# Fitting a helical minibinder to Immunity protein 22

A tryptophan, with its broad indole ring, stands out on one strand of Immunity protein 22 from the Chryseobacterium group, in a site otherwise rich in acidic side chains and tyrosines. The binder facing it has 69 residues and two main helices. All structures and outcomes here are predictions, with no binding measurements behind them.

Target sequence, possibly one domain of the protein: MGLLSNILWAFQKKGYSSIEDFNKEITDYQTRILKEKASWEPHKVVIDAPEINVCYEAWIKGKEDIAVNETIIGDENEVFSEDNSDYDMFQVEFCAKLKADNGANFTALDLMYQLHNQVSHKELGDHIFFEGLTANDTEEQDNDLPLYFMYLGS

Starting binder: GLTPQEQFFVAYRAADAEYQRAFDIYWRARYDKSVTPAELEALKAEVQALRKKLKGMRKYARERGWRPQ

In silico complex, binder last:
């Protein structure tokens, strides 16, 4: 099951310091693409948990571009090896821990705002369009937090 | 018909789609207790091979001044 797959958004290399500014931009984006009023429901609760992990791939220049709330997947020596380098950048799998702004659950706006700012300083290549989250649907895991994978499209 | 650059972009998108599918399979397998360590390593190796293929394709494009997005 893909969460939020109906939300139209194109990630940008621009962070937002105001959630209200972000909400205006994502609303305007959806209106432009759909050529009608957006059916965007920013205050709808979409994940009923106070903290989650979200995985995604992105390109960075080096270890200094890893955010404080991120870990990387894989052996650091292999990930940052010359064999995995392409034009001064490395394609890296990240796991980011996100905390709901209200301390209880994620609204659609809160989640999209955090996801946007989480990757705004990273290179996404051709894959800048949000295509939803999918929950880890495997059997029981030794994982304390809900785990999602963020799909990005071209 | 398609220019050489347009033909390259079609091939590149196909290879990238193959990479994305292999990565999704690998990601799900990492959290699947029925997958053996040997099976997981084979899936990881396939992902790594596809990354190398895409890296070579990007190099080919750069040598010709063709920029992927």
């Amino acid at each position: 099951m893909g969460l939020l797959s109906n939300i139209l958004w194109a990630f940008q290399k621009k962070g937002y310091s105001s959630i209200e500014d972000f909400n205006k931009e994502i609303t305007d984006y959806q209106t432009r693409i759909l050529k009608e009023k957006a059916s965007w429901e920013p205050h709808k609760v979409v994940i009923d948990a106070p903290e989650i992990n979200v995985c995604y791939e992105a390109w960075i220049k080096g270890k200094e571009d890893i955010a404080v709330n991120e870990t990387i997947i894989g052996d650091e020596n292999e990930v940052f090896s010359e064999d995995n380098s392409d034009y001064d950048m490395f394609q890296v799998e990240f796991c980011a821990k996100l905390k709901a702004d209200n301390g209880a659950n994620f609204t659609a706006l809160d989640l999209m705002y955090q996801l946007h700012n989480q990757v705004s300083h990273k290179e996404l290549g051709d894959h800048i369009f949000f295509e939803g989250l999918t929950a880890n649907d495997t059997e029981e895991q030794d994982n304390d937090l809900p785990l999602y994978f963020m799909y990005l499209g071209s | 018909g398609l220019t050489p650059q347009e033909q390259f972009f079609v091939a590149y998108r196909a290879a990238d789609a193959e990479y994305q599918r292999a990565f999704d399979i690998y990601w799900r397998a990492r959290y699947d207790k029925s997958v053996t360590p040997a099976e997981l390593e084979a899936l990881k190796a396939e992902v790594q091979a596809l990354r190398k293929k895409l890296k070579g394709m990007r190099k080919y494009a750069r040598e010709r001044g063709w920029r992927p997005q």

The binder's first helix runs from the target's His127 across a sheet bearing Glu57, Glu93, Phe149 and Tyr151. Its second helix presents basic side chains to that tryptophan, Trp59, and to the acidic loop from Glu82 to Tyr87. Each round makes one replacement in the best design so far.

## Round 1: A49S

A49S ranks lower than the starting design. The binder's Ala49, in the second helix, has no lasting contact with the target, and the serine variant cannot be placed with confidence. Serine favors helices less than alanine does, which may matter, but the contacts offer no explanation. Alanine stays.

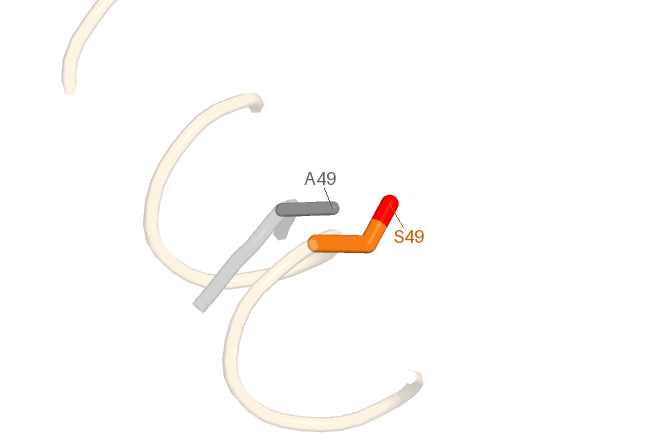
A49S, with the old side chain in gray and the new in orange; target residues, blue in these close-ups, are too distant to appear. In every panel, a dashed line is a polar contact in that particular model; the text follows the consensus of the predictions, so the two can differ.

## Round 2: Y31Q

Y31Q is expected to hurt badly. In the first helix, Tyr31 lies against the target's Asn136, Gln141 and Leu147, and its backbone hydrogen-bonds to Gln141. With glutamine there is no reliable binding arrangement. A flexible amide probably cannot cover this surface as a flat ring does, and the tyrosine is kept.

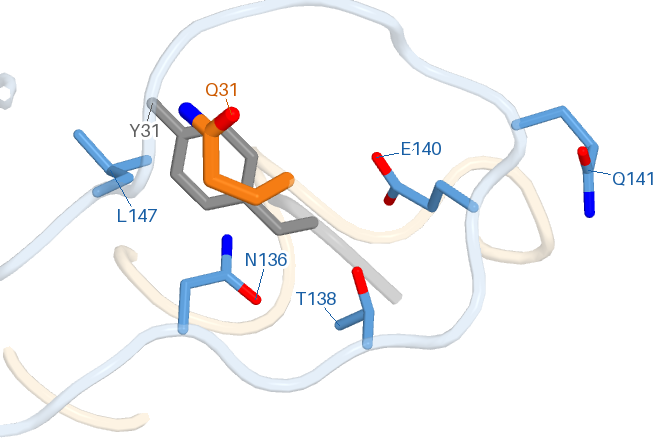
Y31Q beside the target's Asn136, Thr138, Glu140, Gln141 and Leu147.

## Round 3: R58F

With R58F, the design ranks far lower. Arg58, on the second helix, rests against the target's Trp59 while forming a salt bridge with Asp86. Phenylalanine might seem a good neighbor for an indole, but it has no charge to offer the aspartate, and the variant's placement becomes uncertain. Arginine remains.

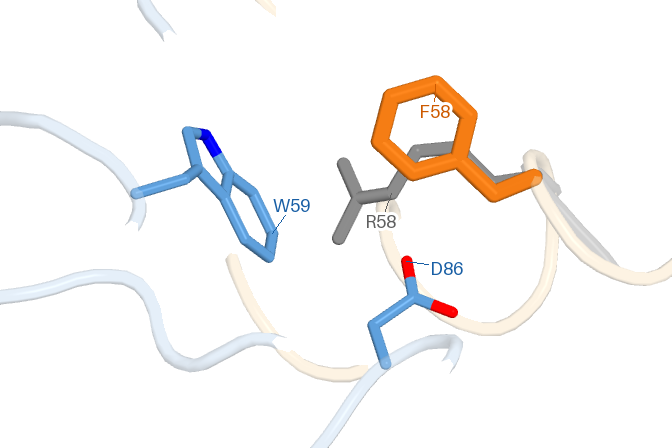
R58F, laid onto the earlier design's pose, with the target's Trp59 and Asp86.

## Round 4: Y26L

Y26L ranks higher and is carried forward. Neither tyrosine nor leucine at this first-helix position touches the target consistently. Elsewhere, the binder's Arg58 gains contact with the target's Tyr87, while its Lys55 stops leaning on Asp86. Leucine may suit the helix better, though these small shifts do not establish a cause.

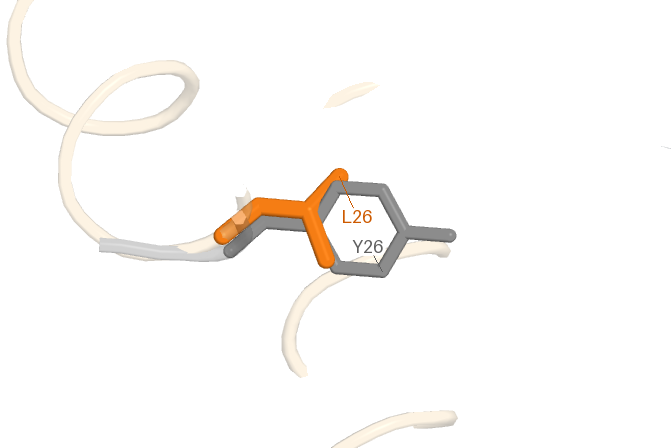
Y26L, with no target residue near enough to be drawn.

## Round 5: R51K

R51K is expected to help, and it joins Leu26 in the best design so far. From the second helix, Arg51 forms salt bridges with the target's Glu57 and Glu93, whereas lysine hydrogen-bonds to Asn84. Its compact charged tip may fit better beside that loop. Giving up salt bridges need not be costly when the charge is retained and finds another polar partner.

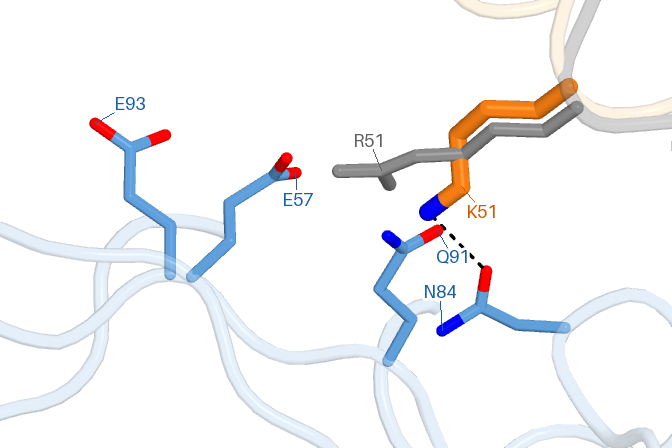
R51K among the target's Glu57, Asn84, Gln91 and Glu93.

## Round 6: R28Y

A steep drop in rank follows R28Y. Arg28, in the first helix, hydrogen-bonds to the target's Tyr151, and the tyrosine variant settles into no dependable position. A rigid ring probably cannot reproduce the reach and hydrogen-bond geometry of arginine, so the replacement is dropped.

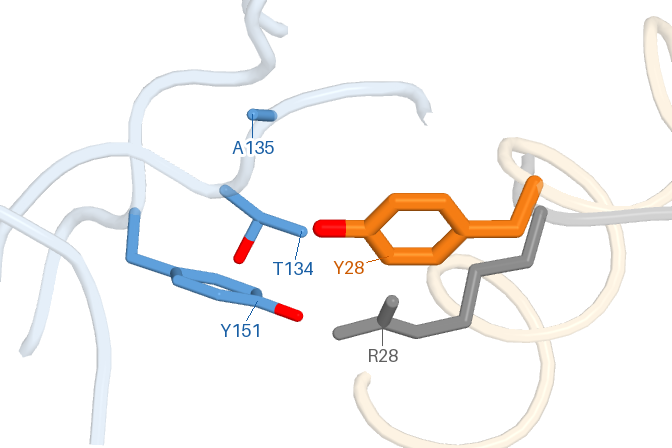
R28Y, laid onto the earlier design's pose, near the target's Thr134, Ala135 and Tyr151.

## Round 7: D16S

D16S is expected to hurt. Asp16, in the first helix, hydrogen-bonds to the target's His127, which serine only grazes. The binder's Gln20 also leaves that histidine and bonds to the backbone of the target's Leu152. Serine seems too short to hold this end of the interface in the same way, and aspartate stays.

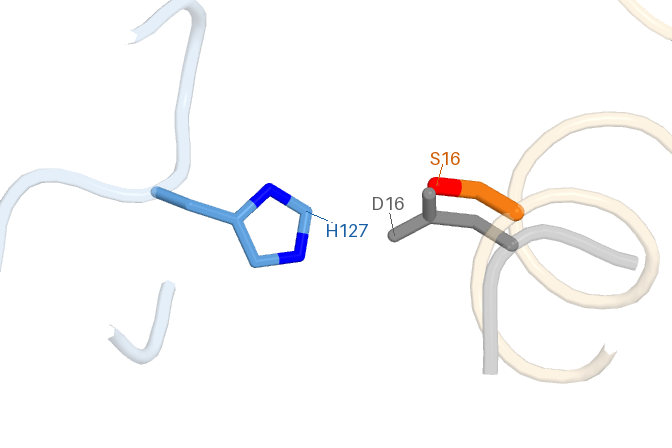
D16S next to the target's His127.

## Round 8: R62F

R62F ranks below the best design so far. Arg62, late in the second helix, forms a salt bridge with the target's Asp86, while phenylalanine merely brushes Tyr87. The binder's Arg58 also loses its contact with Trp59. A glancing aromatic contact appears a poor exchange for the charge pair, so arginine is retained.

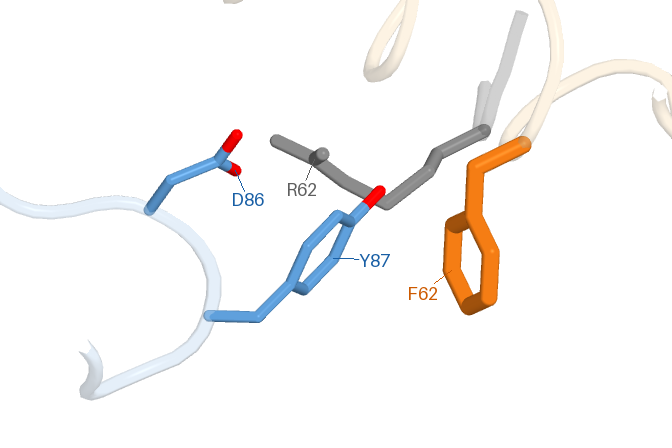
R62F with the target's Asp86 and Tyr87.

## Round 9: K33R

K33R leaves the ranking essentially unchanged and is not adopted. In the loop between the binder's helices, Lys33 skims the target's Glu139, and arginine skims Glu140. Both offer a flexible positive charge at the edge of the site, which may be why there is little to choose between them.

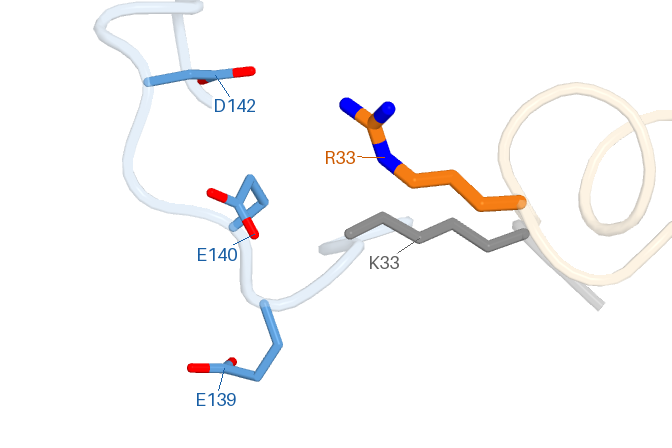
K33R near the target's Glu139, Glu140 and Asp142.

## Round 10: R67M

The design ranks higher with R67M, which is carried forward. Arg67, in the binder's tail, has no persistent partner on the target, while methionine lightly touches Tyr87. Farther away, the backbone of the binder's Tyr31 gains a hydrogen bond to the target's Thr138. A nonpolar chain may suit the tyrosine ring, but so faint a contact is only a tentative explanation.

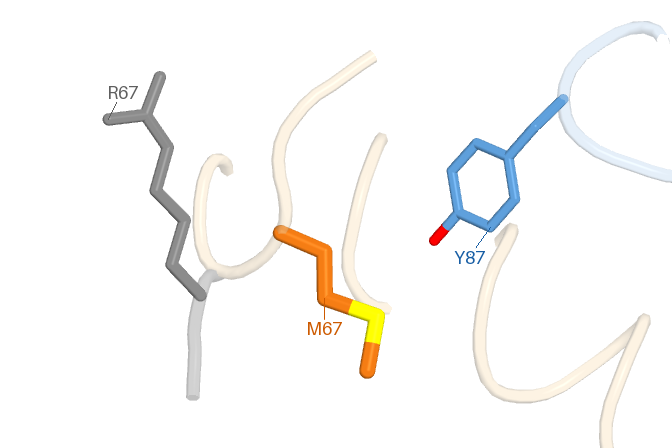
R67M beside the target's Tyr87.

## Round 11: R28M

R28M is expected to hurt, and Arg28 stays. The arginine now hydrogen-bonds to the target's Thr134 and Tyr151, whereas methionine hardly reaches Thr134. The binder's Asp24 also loses its bond to Tyr151, and its Lys33 loses contact with Glu140. Taken with the tyrosine variant, this suggests that neither bulk nor length substitutes for arginine's charged, hydrogen-bonding tip.

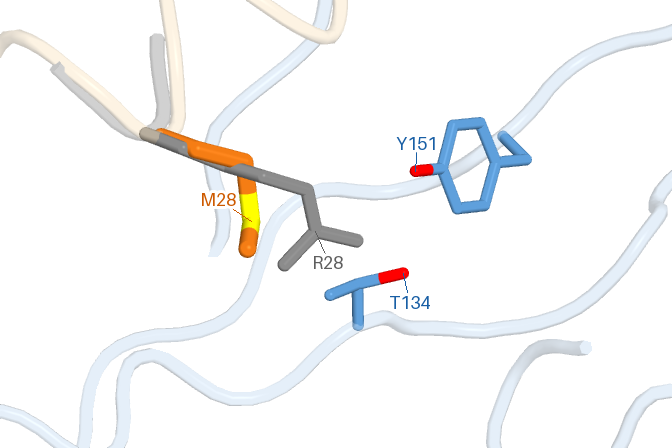
R28M with the target's Thr134 and Tyr151.

## Round 12: R62F

Tried again with Met67 present, R62F ranks far lower and is discarded. Here Arg62 both pairs with the target's Asp86 and lies against Tyr87, while phenylalanine keeps only a faint touch on Tyr87. Hydrogen bonds also disappear between the binder's Arg28 and the target's Tyr151, and between the binder's Lys55 and the target's Glu82 backbone. Both attempts point to a need for positive charge beside Asp86.

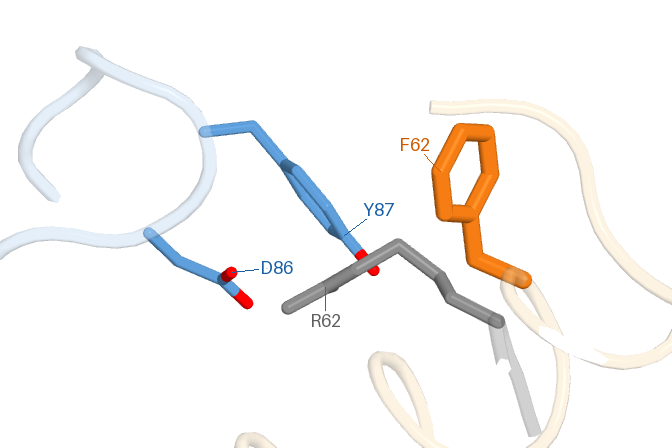
R62F in the Met67 design, with the target's Asp86 and Tyr87.

## Round 13: D32H

D32H is expected to make little difference. In the binder's connecting loop, aspartate and histidine each just graze the target's Thr138. So marginal a contact probably discriminates little between their charges or shapes, and Asp32 is kept.

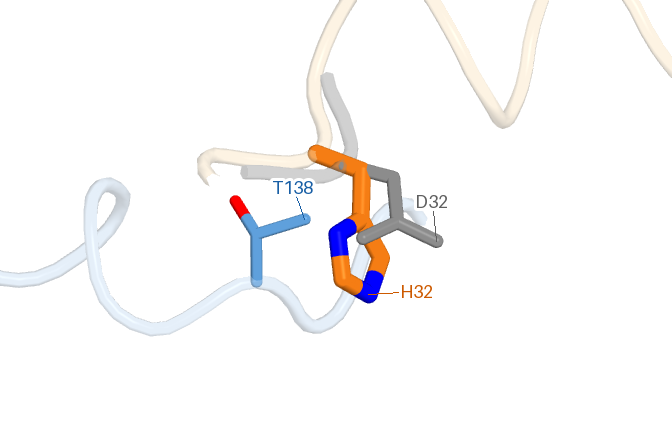
D32H next to the target's Thr138.

## Round 14: W27R

W27R is expected to help and enters the best design so far. Trp27, in the first helix, spreads over the target's Thr134, Asn136, Leu147, Tyr148 and Phe149. Arginine keeps the Phe149 contact and adds a hydrogen bond to the backbone of Met150.

The neighbors rearrange too. The binder's Arg28 and Tyr31 now meet Phe149 as Phe23 leaves it, Tyr19 gains contact with the target's Gln91, and Lys33 loses contact with Glu140. Removing the indole may let the helix settle differently around Phe149, while arginine supplies a directional bond and a charge suited to an acidic target. The side chain that covers the most surface is not necessarily the best fit.

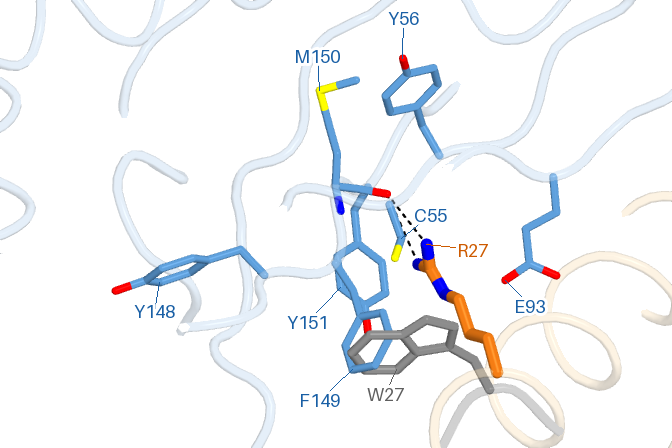
W27R among the target's Cys55, Tyr56, Glu93, Tyr148, Phe149, Met150 and Tyr151.

## Round 15: R58L

R58L lowers the design's rank, so Arg58 stays. Leucine gives up both the contact with the target's Trp59 and the salt bridge to Asp86, which it scarcely touches. The binder's Lys55 also loses its bonds to the Glu82 and Asp83 backbone, and its Tyr19 parts from Gln91. As with phenylalanine, a purely hydrophobic side chain seems unable to serve both the indole and the carboxylate.

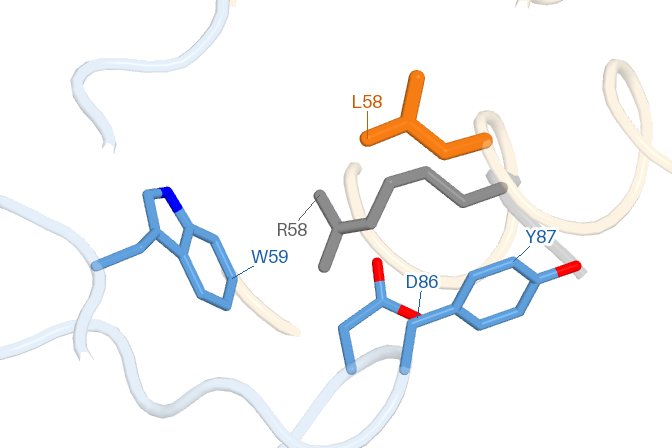
R58L with the target's Trp59, Asp86 and Tyr87.

## Round 16: Q20N

Q20N ranks about level and is not carried forward. Gln20, in the first helix, rests against the target's His127, and the shorter asparagine hydrogen-bonds to it. The binder's Lys33 gains a salt bridge to Glu140 and its Arg58 meets Tyr87, but Lys55 loses its bond to the Asp83 backbone. These changes may offset one another, with either amide suiting the histidine.

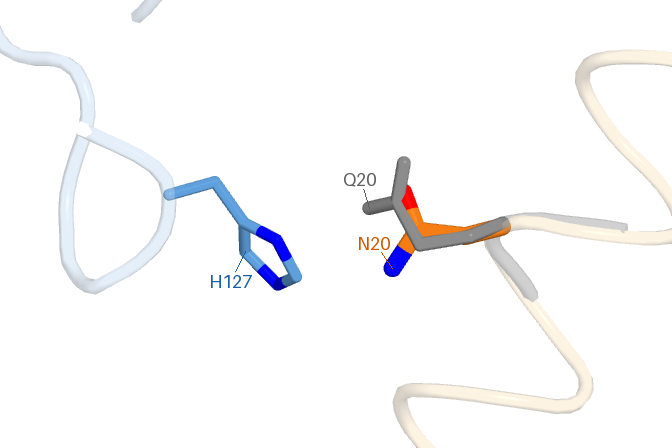
Q20N beside the target's His127.

## Round 17: K44R

No real change is expected from K44R. Lys44, in the second helix, forms a salt bridge with the target's Glu78, while arginine finds no steady partner. That bridge therefore seems to contribute little, perhaps because water competes for it. Lysine is retained.

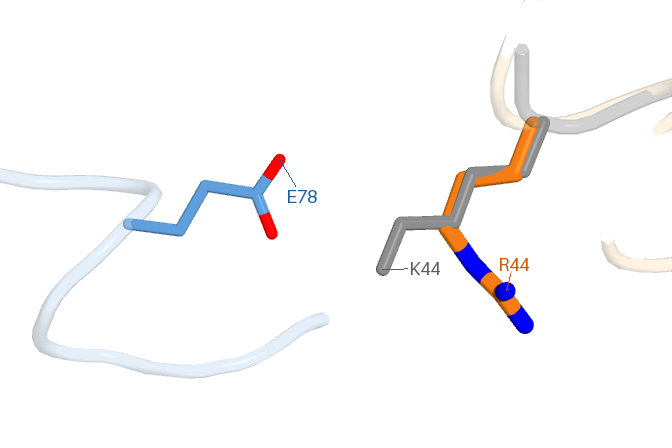
K44R near the target's Glu78.

## Round 18: P4E

With P4E the ranking holds steady, and proline stays. Neither residue engages the target from the start of the first helix. The binder's Lys55 loses its bond to the target's Asp83 backbone, with no evident cost.

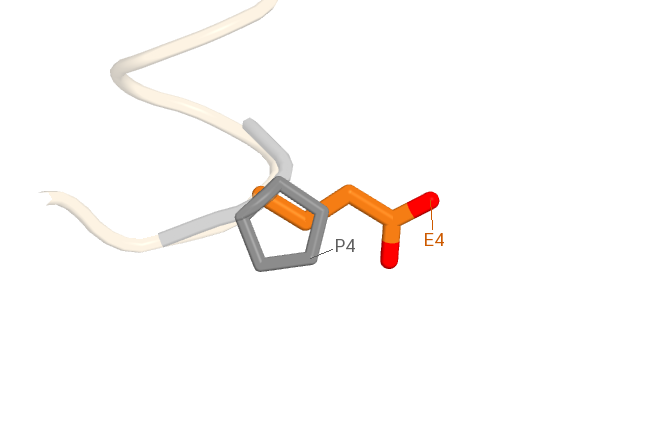
P4E, with no target residue close enough to show.

## Round 19: Y19T

Y19T ranks about the same and is not adopted. Tyr19, in the first helix, hydrogen-bonds to the target's Glu57 and lies against it and Gln91, while threonine makes no lasting contact. The binder's Lys51 leaves Asn84 and Gln91 to form a salt bridge with Glu57. This may compensate for the missing tyrosine, since the glutamate still has a partner.

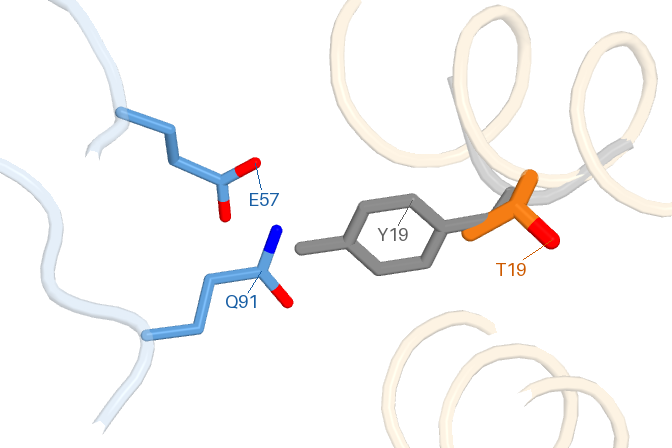
Y19T with the target's Glu57 and Gln91.

## The resulting design

The best design overall carries Y26L+W27R+R51K+R67M. It ranks far higher than the start, and its interface is predicted with confidence.

Final binder: GLTPQEQFFVAYRAADAEYQRAFDILRRARYDKSVTPAELEALKAEVQALKKKLKGMRKYARERGWMPQ

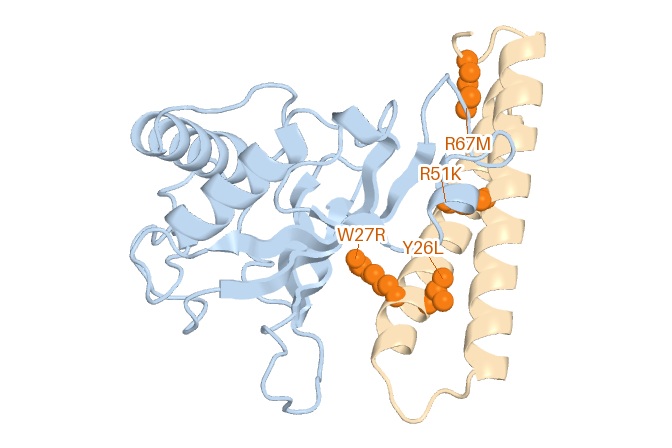
The final complex, with the target in pale blue, the binder in pale orange and the side chains that differ from the start as orange spheres.

## What this target wants from a binder

The predictions favor long, positively charged side chains along the target's acidic loop. The binder's Arg58 and Arg62 each pair with Asp86 while lying against an aromatic ring, Trp59 and Tyr87 respectively. Lysine is preferred to arginine at binder position 51, where it reaches Asn84 and Gln91. The binder's Lys55 bonds to the loop's backbone, although it is never replaced to test its importance.

On the first helix, the predictions favor Arg27, Arg28 and Tyr31 gathered around the target's Phe149. The arginines hydrogen-bond to the Met150 backbone and to Tyr151, while the tyrosine covers Asn136 and Leu147. Aspartate at binder position 16 suits the target's His127. The binder's Phe23, Asp24 and Arg30 also sit in the modelled interface but remain untested.

Leu26 and Met67 are favored for less clear reasons, and binder positions 4, 19, 20, 32, 33 and 44 tolerate the replacements tried. The predictions argue against serine at 16 or 49, against trading the ring at 31 for an amide, and most consistently against exchanging Arg28, Arg58 or Arg62 for an aromatic or hydrophobic side chain.